What makes a better antibody against an ArsR/SmtB family regulator

The target is a metalloregulator ArsR/SmtB family transcription factor from Streptomyces, possibly one domain of it: MATFFRALADPTRLKLLEFILGGERTTAECVTHAQISQPRVSVHLSCLTDCGYVTARRDGRRLLYSVGDPRVADLVLLARALAADNATLTCCPRIDPASPQGDDSR

The binder is an antibody Fv, a heavy chain (VH) paired with a light chain (VL), and it starts as: VH: QVQLVQSGAEVKKPGSSVKVSCKASGGTLEYYTVSWVRQAPGQGLEWMGGITGSNGKTNYAQKFQGRVTITADESSAYMELSSLRSEDTAVYYCATGQWIHGRPYMLYWGQGTLVTVSS VL: DIQMTQSPSTLSASVGDRVTITCRASQNIDDDVAWYQQKPGKAPNLLIYKADTLHTGVPSRFSGSGSGTEFTLTISSLQPDDLATYYCQQVYDGPTFGQGTKVEVK

A model of the two together, with the target as the first chain:
């Protein structure tokens, strides 16, 4: 369960999931939406796929990503509502939402 | 879960228009397609059209093309049907289409709005 | 438009009976089929999506099968609470409904 929720802890990955909740999306559309390189988008999409948040189907030469389970949208919307209700709280600084992405790059 | 609440019943004269609202409580419509489905008394379900919440694109059944207009904001969708006839007497439902495996299945339905068209 | 032809139009069965409803598409629609239950005076409720996937909270006596052009909804043991009209729907392109099957319980 913890790994499942950790998949949503990345701001770019969550942004991509929310984009895909609104419809079926190509990799190119995800790249345009996320404003990062295609290799990085592909890694995020693989992570979302491997954790069961999205599925892919082939349509000719392109992959189309969509949600495979209606409970994914319910989860994300509930989390947004709860986060909005608690927006005035100081969240735990030790979780570090600013992401110390270089911590393990030694 | 999204709960959909529709506007109240209406009685209309032939030739007029009706606008039915559908409000999401406890959520946003951004991640859904909103479809409008009607049911005449004793009849089956008939899809009228829909709107994709993320981009505002509409799609209408051919039968209603030119008479129906569907719009939406972040929490509400609206269906307007013009040039009403007695055959338009029906219960009008809104339903959310959640994108599952690339198709918008209608998971959450409003309670329905009765529109009666009589002279 | 993709036409969905549903049969029978009406059926009457006893509690405990196995009930089967058939829906035929005018073209191949893969497994892009939903089944709905509508009780008198109520909005429809989703039973099954993607031809065979049971929606959350739907009793396990309901099942769906089929792909391509022919689809079935089965109630393995009819209960008094199953008094309703049942609709198939294609979501392949411009969603359309079958004409409905009214199930009466003796």
């Amino acid at each position: 369960m913890a790994t499942f929720f950790r998949a949503l802890a990345d701001p770019t990955r969550l942004k991509l999931l929310e984009f895909i909740l609104g419809g079926e999306r190509t990799t190119a559309e995800c790249v345009t939406h996320a404003q990062i390189s295609q290799p990085r988008v592909s890694v995020h999409l693989s992570c979302l796929t491997d954790c069961g948040y999205v599925t892919a189907r082939r349509d000719g030469r392109r992959l189309l990503y969509s949600v495979g389970d209606p409970r994914v949208a319910d989860l994300v919307l509930l989390a947004r509502a709860l986060a909005a209700d608690n927006a005035t709280l100081t969240c735990c600084p030790r979780i570090d939402p600013a992401s110390p992405q270089g911590d393990d790059s030694r | 879960q999204v709960q959909l609440v529709q506007s109240g019943a209406e009685v209309k004269k032939p030739g007029s228009s009706v606008k039915v609202s559908c409000k999401a409580s406890g959520g946003t419509l951004e991640y859904y397609t909103v479809s409008w489905v009607r049911q005449a008394p004793g009849q089956g379900l008939e899809w009228m059209g829909g709107i994709t919440g993320s981009n505002g694109k509409t799609n209408y059944a051919q039968k209603f093309q030119g008479r129906v207009t569907i719009t939406a904001d972040e929490s509400s969708a609206y269906m307007e049907l013009s040039s009403l006839r007695s055959e338009d007497t029906a219960v009008y439902y809104c339903a959310t289409g959640q994108w599952i495996h690339g198709r918008p299945y209608m998971l959450y339905w409003g309670q329905g709005t009765l529109v009666t068209v009589s002279s | 438009d993709i036409q969905m032809t549903q049969s029978p139009s009406t059926l009457s069965a006893s509690v405990g009976d196995r009930v089967t409803i058939t829906c035929r598409a005018s073209q191949n629609i893969d497994d892009d089929v939903a089944w709905y239950q509508q009780k008198p005076g109520k909005a429809p409720n989703l039973l099954i999506y993607k031809a065979d996937t049971l929606h959350t909270g739907v009793p396990s006596r309901f099942s769906g099968s089929g792909s391509g052009t022919e689809f079935t909804l089965t109630i393995s043991s009819l209960q008094p609470d199953d008094l309703a009209t049942y609709y198939c729907q294609q979501v392949y392109d411009g969603p359309t409904f079958g004409q409905g099957t009214k199930v009466e319980v003796k």

Every structure and every verdict on binding here is computed, not measured at the bench. Residues are numbered straight along each chain, not by an antibody scheme.

Where does the antibody sit? On the target, the site joins helix residues E18, L21 and G22, the loop G23, E24 and R25, strand residues T55, S66 and V67, and a second helical patch around P70, D74 and L77. VH does most of the work. In CDR-H1, VH Y31 hydrogen-bonds to target E18 and R80 and packs on L21 and L77. In CDR-H2, VH S54 hydrogen-bonds to target R25. In CDR-H3, VH W99, I100, H101 and L107 cover the loop, the strands and P70. From VL, only Y49 packs on the target, at P70.

Q: VH N55 sits in CDR-H2. What happens in the mutant N55->D, which swaps a neutral amide for a negative charge?

A: The mutation is predicted to strengthen binding by a large margin, and it joins the running best. N55 has no lasting contact with the target, whereas D55 forms a salt bridge with target R25. Gaining an opposite charge beside an arginine is the likely reason. Nearby, VH W99 also picks up packing on target E24, while VH I100 loses its packing on G68.

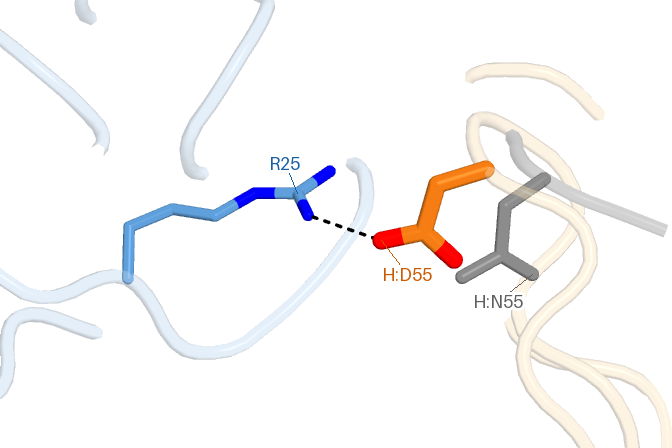
VH N55->D in close-up, with the old side chain gray, the new one orange and target R25 blue. These views use one predicted model apiece and draw its polar contacts as dashes; the discussion ignores those that don't recur across predictions.

Q: Now to CDR-H1, with D55 in place. What does the mutant VH Y31->R do, trading an aromatic ring for a long positive chain?

A: It is expected to hurt badly, so the running best stands. Y31 hydrogen-bonds to target E18 and packs on E18, L21, V76 and L77. The model cannot place R31 with any confidence. Arginine has no aromatic ring to lay against the leucines and valine, which probably matters here.

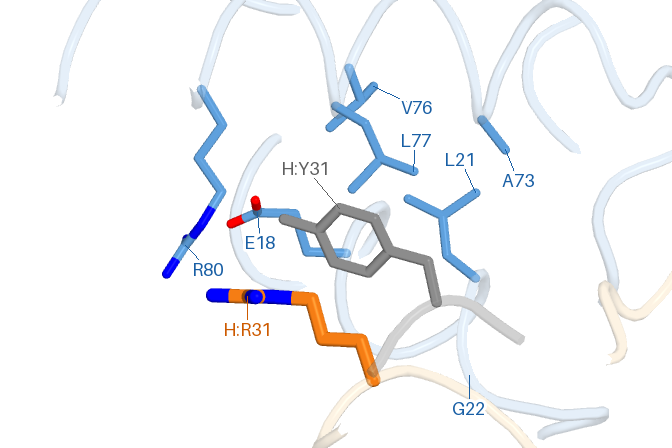
VH Y31->R beside target E18, L21, G22, A73, V76, L77 and R80.

Q: What if two loops change at once, as in the mutant VH S54->N / H101->G, one mutation in CDR-H2 and one in CDR-H3?

A: The pair is predicted to be very harmful and is not kept. N54 still hydrogen-bonds to target R25 and even packs on G22. H101 packs on target T55 and G68, and its side chain hydrogen-bonds to the backbone of G68; G101 only grazes T55, S66 and V67. Glycine has no side chain to do that work, a plausible cause, though the pair cannot be split.

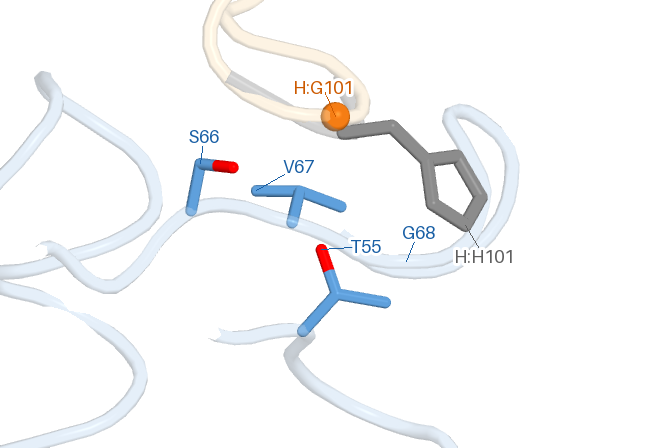
VH H101->G beside target T55, S66, V67 and G68.

Q: Consider the mutant VH Y31->I / Y108->H, with mutations in CDR-H1 and CDR-H3. Can a greasy residue and an imidazole stand in for two tyrosines?

A: Binding is predicted to weaken greatly, and the running best is unchanged. Y31 brings its hydrogen bond to target E18 and its packing on the helices, while Y108 hydrogen-bonds to target D74. Neither replacement is placed reliably. Isoleucine cannot hydrogen-bond through its side chain, which may be part of the loss, but the two mutations are not separated.

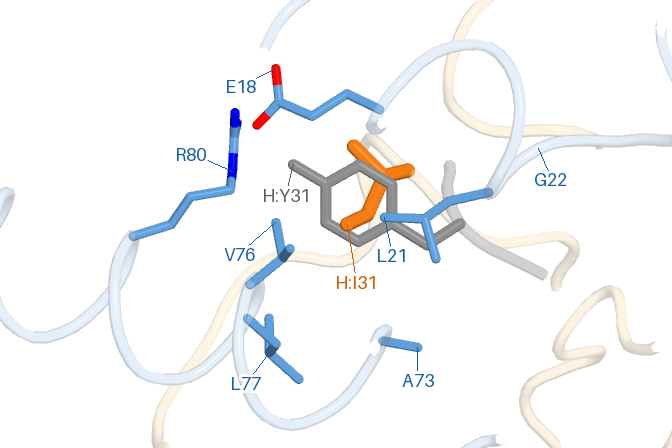
VH Y31->I beside target E18, L21, G22, A73, V76, L77 and R80.

Q: VH L107 lies late in CDR-H3. What does the mutant L107->W do, putting a much larger aromatic there?

A: This one is expected to hurt a great deal, and L107 stays. The leucine packs on target P70; the tryptophan has no dependable position in the model. Its bulk may simply be too much for the space the leucine fills.

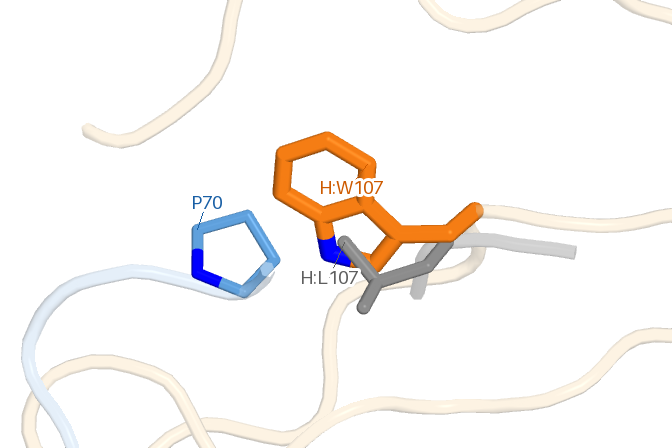
VH L107->W beside target P70.

Q: Return to CDR-H1 with the mutant VH Y31->M. Is a flexible, oily side chain enough?

A: No: it is predicted to be strongly harmful, and Y31 remains. M31 is well placed and packs on target E18, L21, L77 and R80, but the hydrogen bond to E18 is gone, as is the packing on V76. VH Y32 also loses its packing on target A73. Methionine can pack, yet it lacks tyrosine's hydroxyl, and that is the likeliest shortfall.

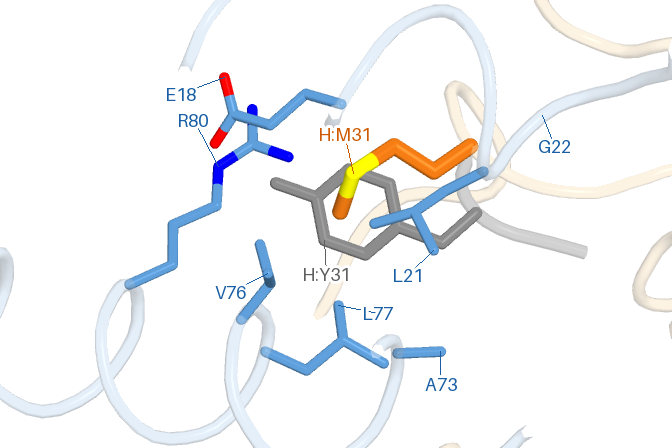
VH Y31->M beside target E18, L21, G22, A73, V76, L77 and R80.

Q: What follows from the mutant VH Y32->N / D55->E, which puts a small amide in CDR-H1 and a longer acid in CDR-H2?

A: The pair is predicted to weaken binding severely and is dropped. Y32 packs on target A73 and L77, and D55 holds its salt bridge with R25. The model gives neither N32 nor E55 a trustworthy position. Asparagine is small and polar, a poor match for A73 and L77, but the share owed to each mutation is unknown.

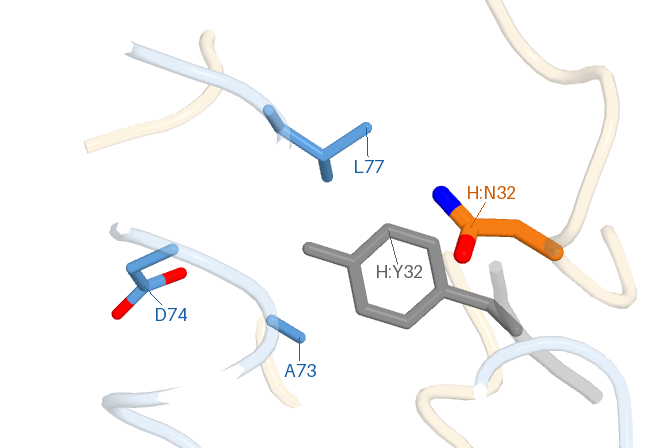
VH Y32->N beside target A73, D74 and L77.

Q: And the mutant VH Y32->Q / D55->H, at the same two positions, with a longer amide and an imidazole?

A: Again a large loss is expected, and the running best keeps Y32 and D55. The packing on target A73 and L77 and the salt bridge with R25 both disappear, with neither new side chain settled. Histidine does not offer aspartate's negative charge to R25, which probably contributes. Once more, the two effects are tangled.

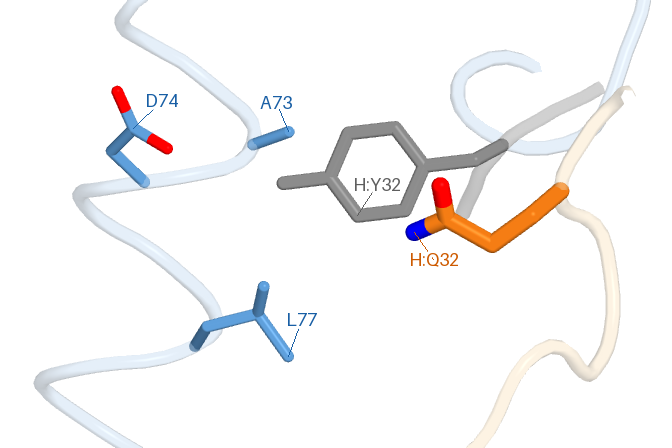
VH Y32->Q, laid onto the earlier design's pose, beside target A73, D74 and L77.

Q: VH E30 is at the start of CDR-H1. What does the mutant E30->N do, removing a negative charge?

A: It is expected to help, by a clear but not dramatic margin, and N30 is carried forward. The contacts are faint on both sides: E30 just reaches target G22, and N30 just reaches G22 and E18. Less repulsion from the acidic E18 is possible, though contacts this thin cannot settle it.

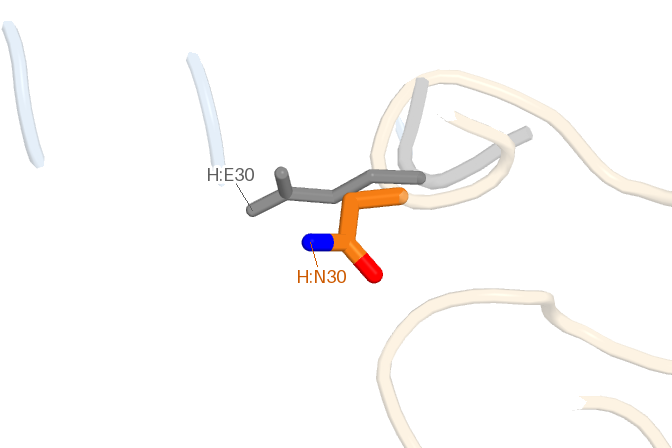
VH E30->N, where no target residue is close enough to be drawn.

Q: Turn to the light chain. What does the mutant VL D52->S do in CDR-L2?

A: It is predicted to be harmless, with essentially no change, so the running best keeps D52. Neither D52 nor S52 holds a contact with the target. The backbone of VH Q1 gains a hydrogen bond to target D74, without visible benefit. A residue that does not touch the target may have little to lose or gain.

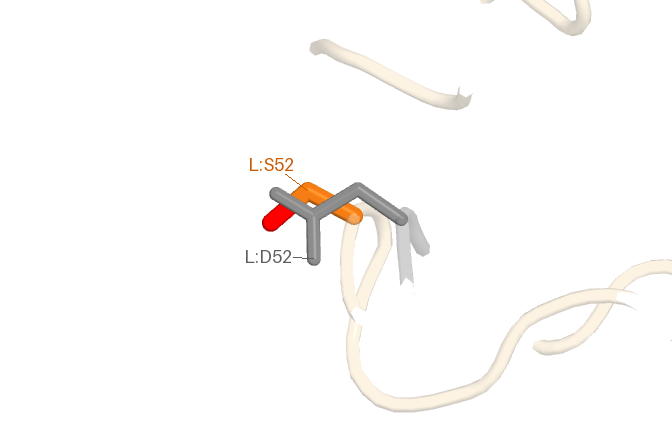
VL D52->S, where no target residue is close enough to be drawn.

Q: Back in CDR-H3, what of the mutant VH Q98->L / H101->D, one mutation removing polarity and the other adding charge?

A: Together they are predicted to be very harmful, and both are refused. The Q98 side chain hydrogen-bonds to the backbone of target L21, and H101 packs on T55 and G68 while bonding with S66, V67 and G68. Neither L98 nor D101 is placed securely. Leucine cannot make Q98's hydrogen bond, one likely cost, but the pair hides which mutation matters more.

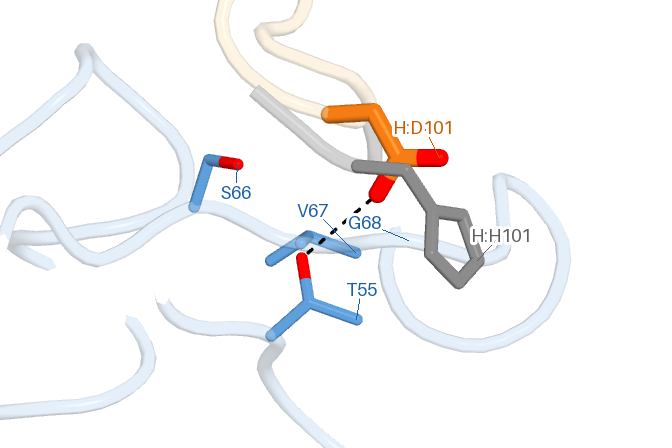
VH H101->D beside target T55, S66, V67 and G68.

Q: VH T33 is in CDR-H1. What does the mutant T33->V do, exchanging a hydroxyl for a methyl group?

A: A severe weakening is predicted, and T33 stays. T33 itself only brushes target G22, and V33 has no stable contact. The larger changes are elsewhere: D55 loses its salt bridge with target R25, and W99 its packing on E24. New hydrogen bonds from VH Q1, S54 and Q98 do not make up for this. Losing the charge pairing is a reasonable explanation, though how T33 supports it is not shown.

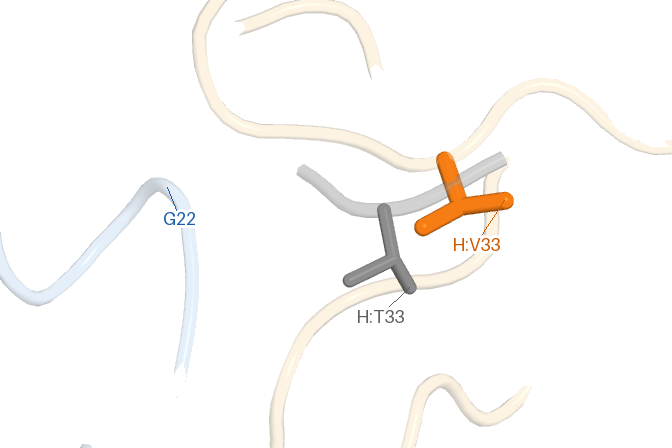
VH T33->V beside target G22.

Q: What does the mutant VL P95->L do in CDR-L3, replacing a rigid residue with a flexible one?

A: It is expected to be harmless, neither better nor worse in any meaningful way, and P95 is retained. Neither side chain has a lasting contact with the target. VH H101 loses its packing on target G68, yet the prediction hardly moves, and the contacts do not say why.

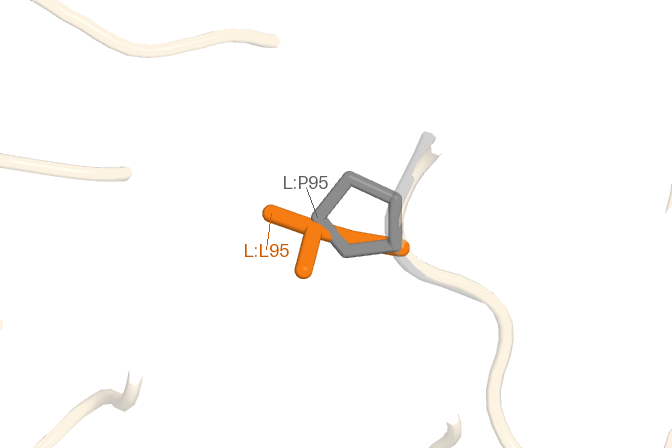
VL P95->L, where no target residue is close enough to be drawn.

Q: VH G102 sits mid-way along CDR-H3. What does the mutant G102->I do, adding a branched side chain where there was none?

A: It is predicted to hurt very much, and the glycine is kept. The backbone of G102 hydrogen-bonds to target S66; I102 has no reliable position, and that bond is lost. The added bulk probably does not fit so close to the target.

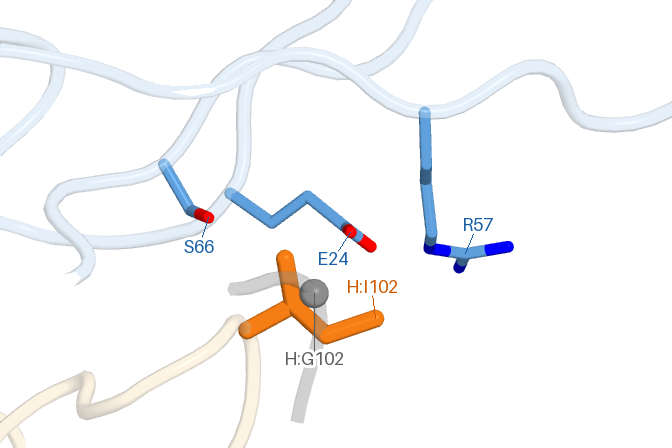
VH G102->I beside target E24, R57 and S66.

Q: Now the mutant VH Y31->F / T52->W, with mutations in CDR-H1 and CDR-H2. Does a ring without its hydroxyl suffice, with a second large ring nearby?

A: Binding is predicted to weaken, plainly though less drastically than in the heaviest losses, and the running best holds. F31 keeps all of Y31's packing and adds R80, but loses the hydrogen bonds to target E18 and R80. W52 packs on G23, where T52 has only light touches. Q98 also gives up its hydrogen bond to the backbone of L21. The missing hydroxyl is a likely contributor, not a proven one, since T52 changes too.

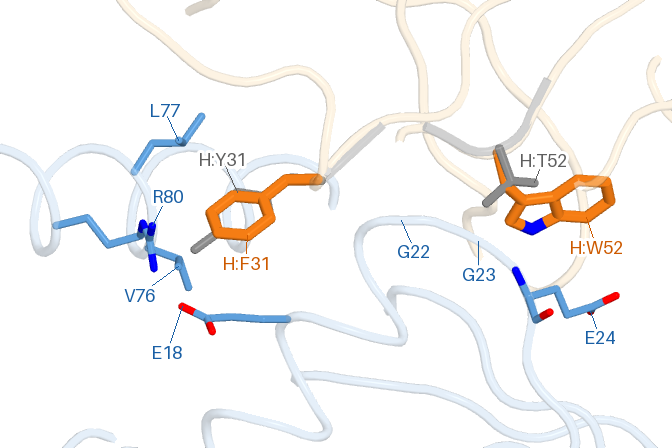
VH Y31->F / T52->W beside target E18, G22, G23, E24, V76, L77 and R80.

Q: What of the mutant VH G53->P / M106->I, which stiffens CDR-H2 and places a branched residue in CDR-H3?

A: The pair is expected to help, a clear gain, and both mutations enter the running best. None of the four side chains, old or new, keeps a contact with the target, and no other contact changes. Proline is more rigid than glycine, so a steadier loop is possible, but the contacts do not explain the gain or divide it.

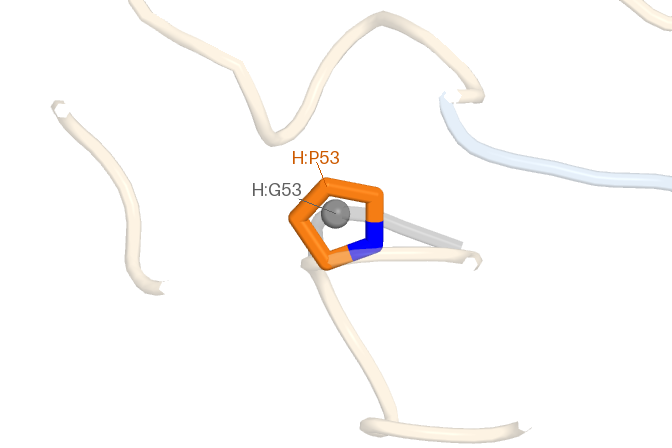
VH G53->P, where no target residue is close enough to be drawn.

Q: And the mutant VH Y31->I / Y32->R, which replaces both neighbouring tyrosines of CDR-H1?

A: It is predicted to be harmful, by a plain margin, and the running best is untouched. I31 still packs on target E18, L21, V76 and L77 but loses the hydrogen bonds to E18 and R80. R32 packs on L77 and no longer on A73. VH L107 also lets go of P70. Isoleucine's inability to hydrogen-bond probably counts, though the pair leaves the shares open.

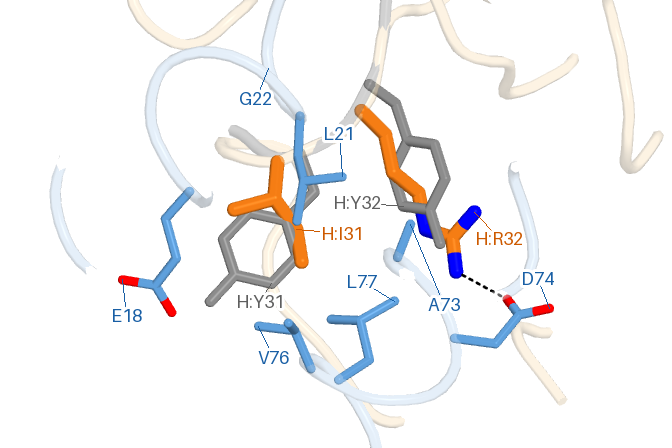
VH Y31->I / Y32->R beside target E18, L21, G22, A73, D74, V76 and L77.

The overall best is therefore the running best with four VH mutations, E30->N, G53->P, N55->D and M106->I, and it is predicted to bind far more strongly than the start: VH: QVQLVQSGAEVKKPGSSVKVSCKASGGTLNYYTVSWVRQAPGQGLEWMGGITPSDGKTNYAQKFQGRVTITADESSAYMELSSLRSEDTAVYYCATGQWIHGRPYILYWGQGTLVTVSS VL: DIQMTQSPSTLSASVGDRVTITCRASQNIDDDVAWYQQKPGKAPNLLIYKADTLHTGVPSRFSGSGSGTEFTLTISSLQPDDLATYYCQQVYDGPTFGQGTKVEVK

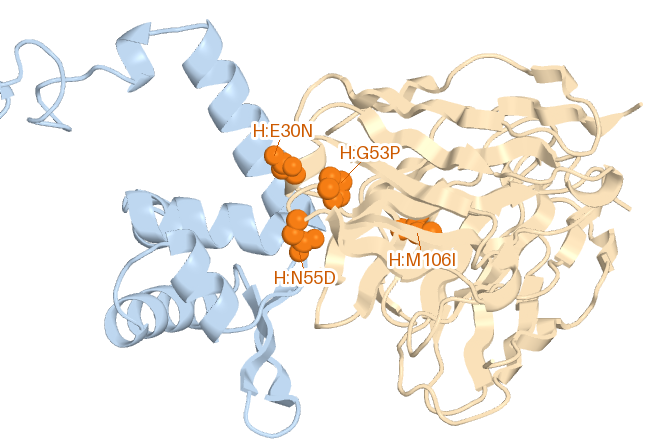
The whole complex, with the target pale blue, the binder pale orange and the side chains that differ from the start as orange spheres.

So what does this target want from a binder? The predictions favor an acid facing target R25, and aspartate at VH 55 is the clearest gain. Glutamate and histidine fare badly there, but only alongside changes at Y32. At VH 31 they favor tyrosine, which both packs on the E18, L21, V76 and L77 surface and hydrogen-bonds; arginine and methionine each fail alone, and phenylalanine and isoleucine fail in company. At VH 32, an aromatic that packs on A73 and L77 looks preferable to asparagine, glutamine or arginine, though none of these is tried alone.

In CDR-H3, the predictions favor keeping glycine at VH 102, close to S66, and leucine at VH 107, against P70; larger residues at either are expected to cost a great deal. H101 and Q98 appear worth keeping for their hydrogen bonds, with less certainty, because their replacements come in pairs. VH T33 also seems best left alone, despite its faint contact. Away from the contacts, asparagine at VH 30 is favored, as is the pair P53 and I106, for reasons the contacts leave unclear. The two VL positions tried, 52 and 95, make little predicted difference.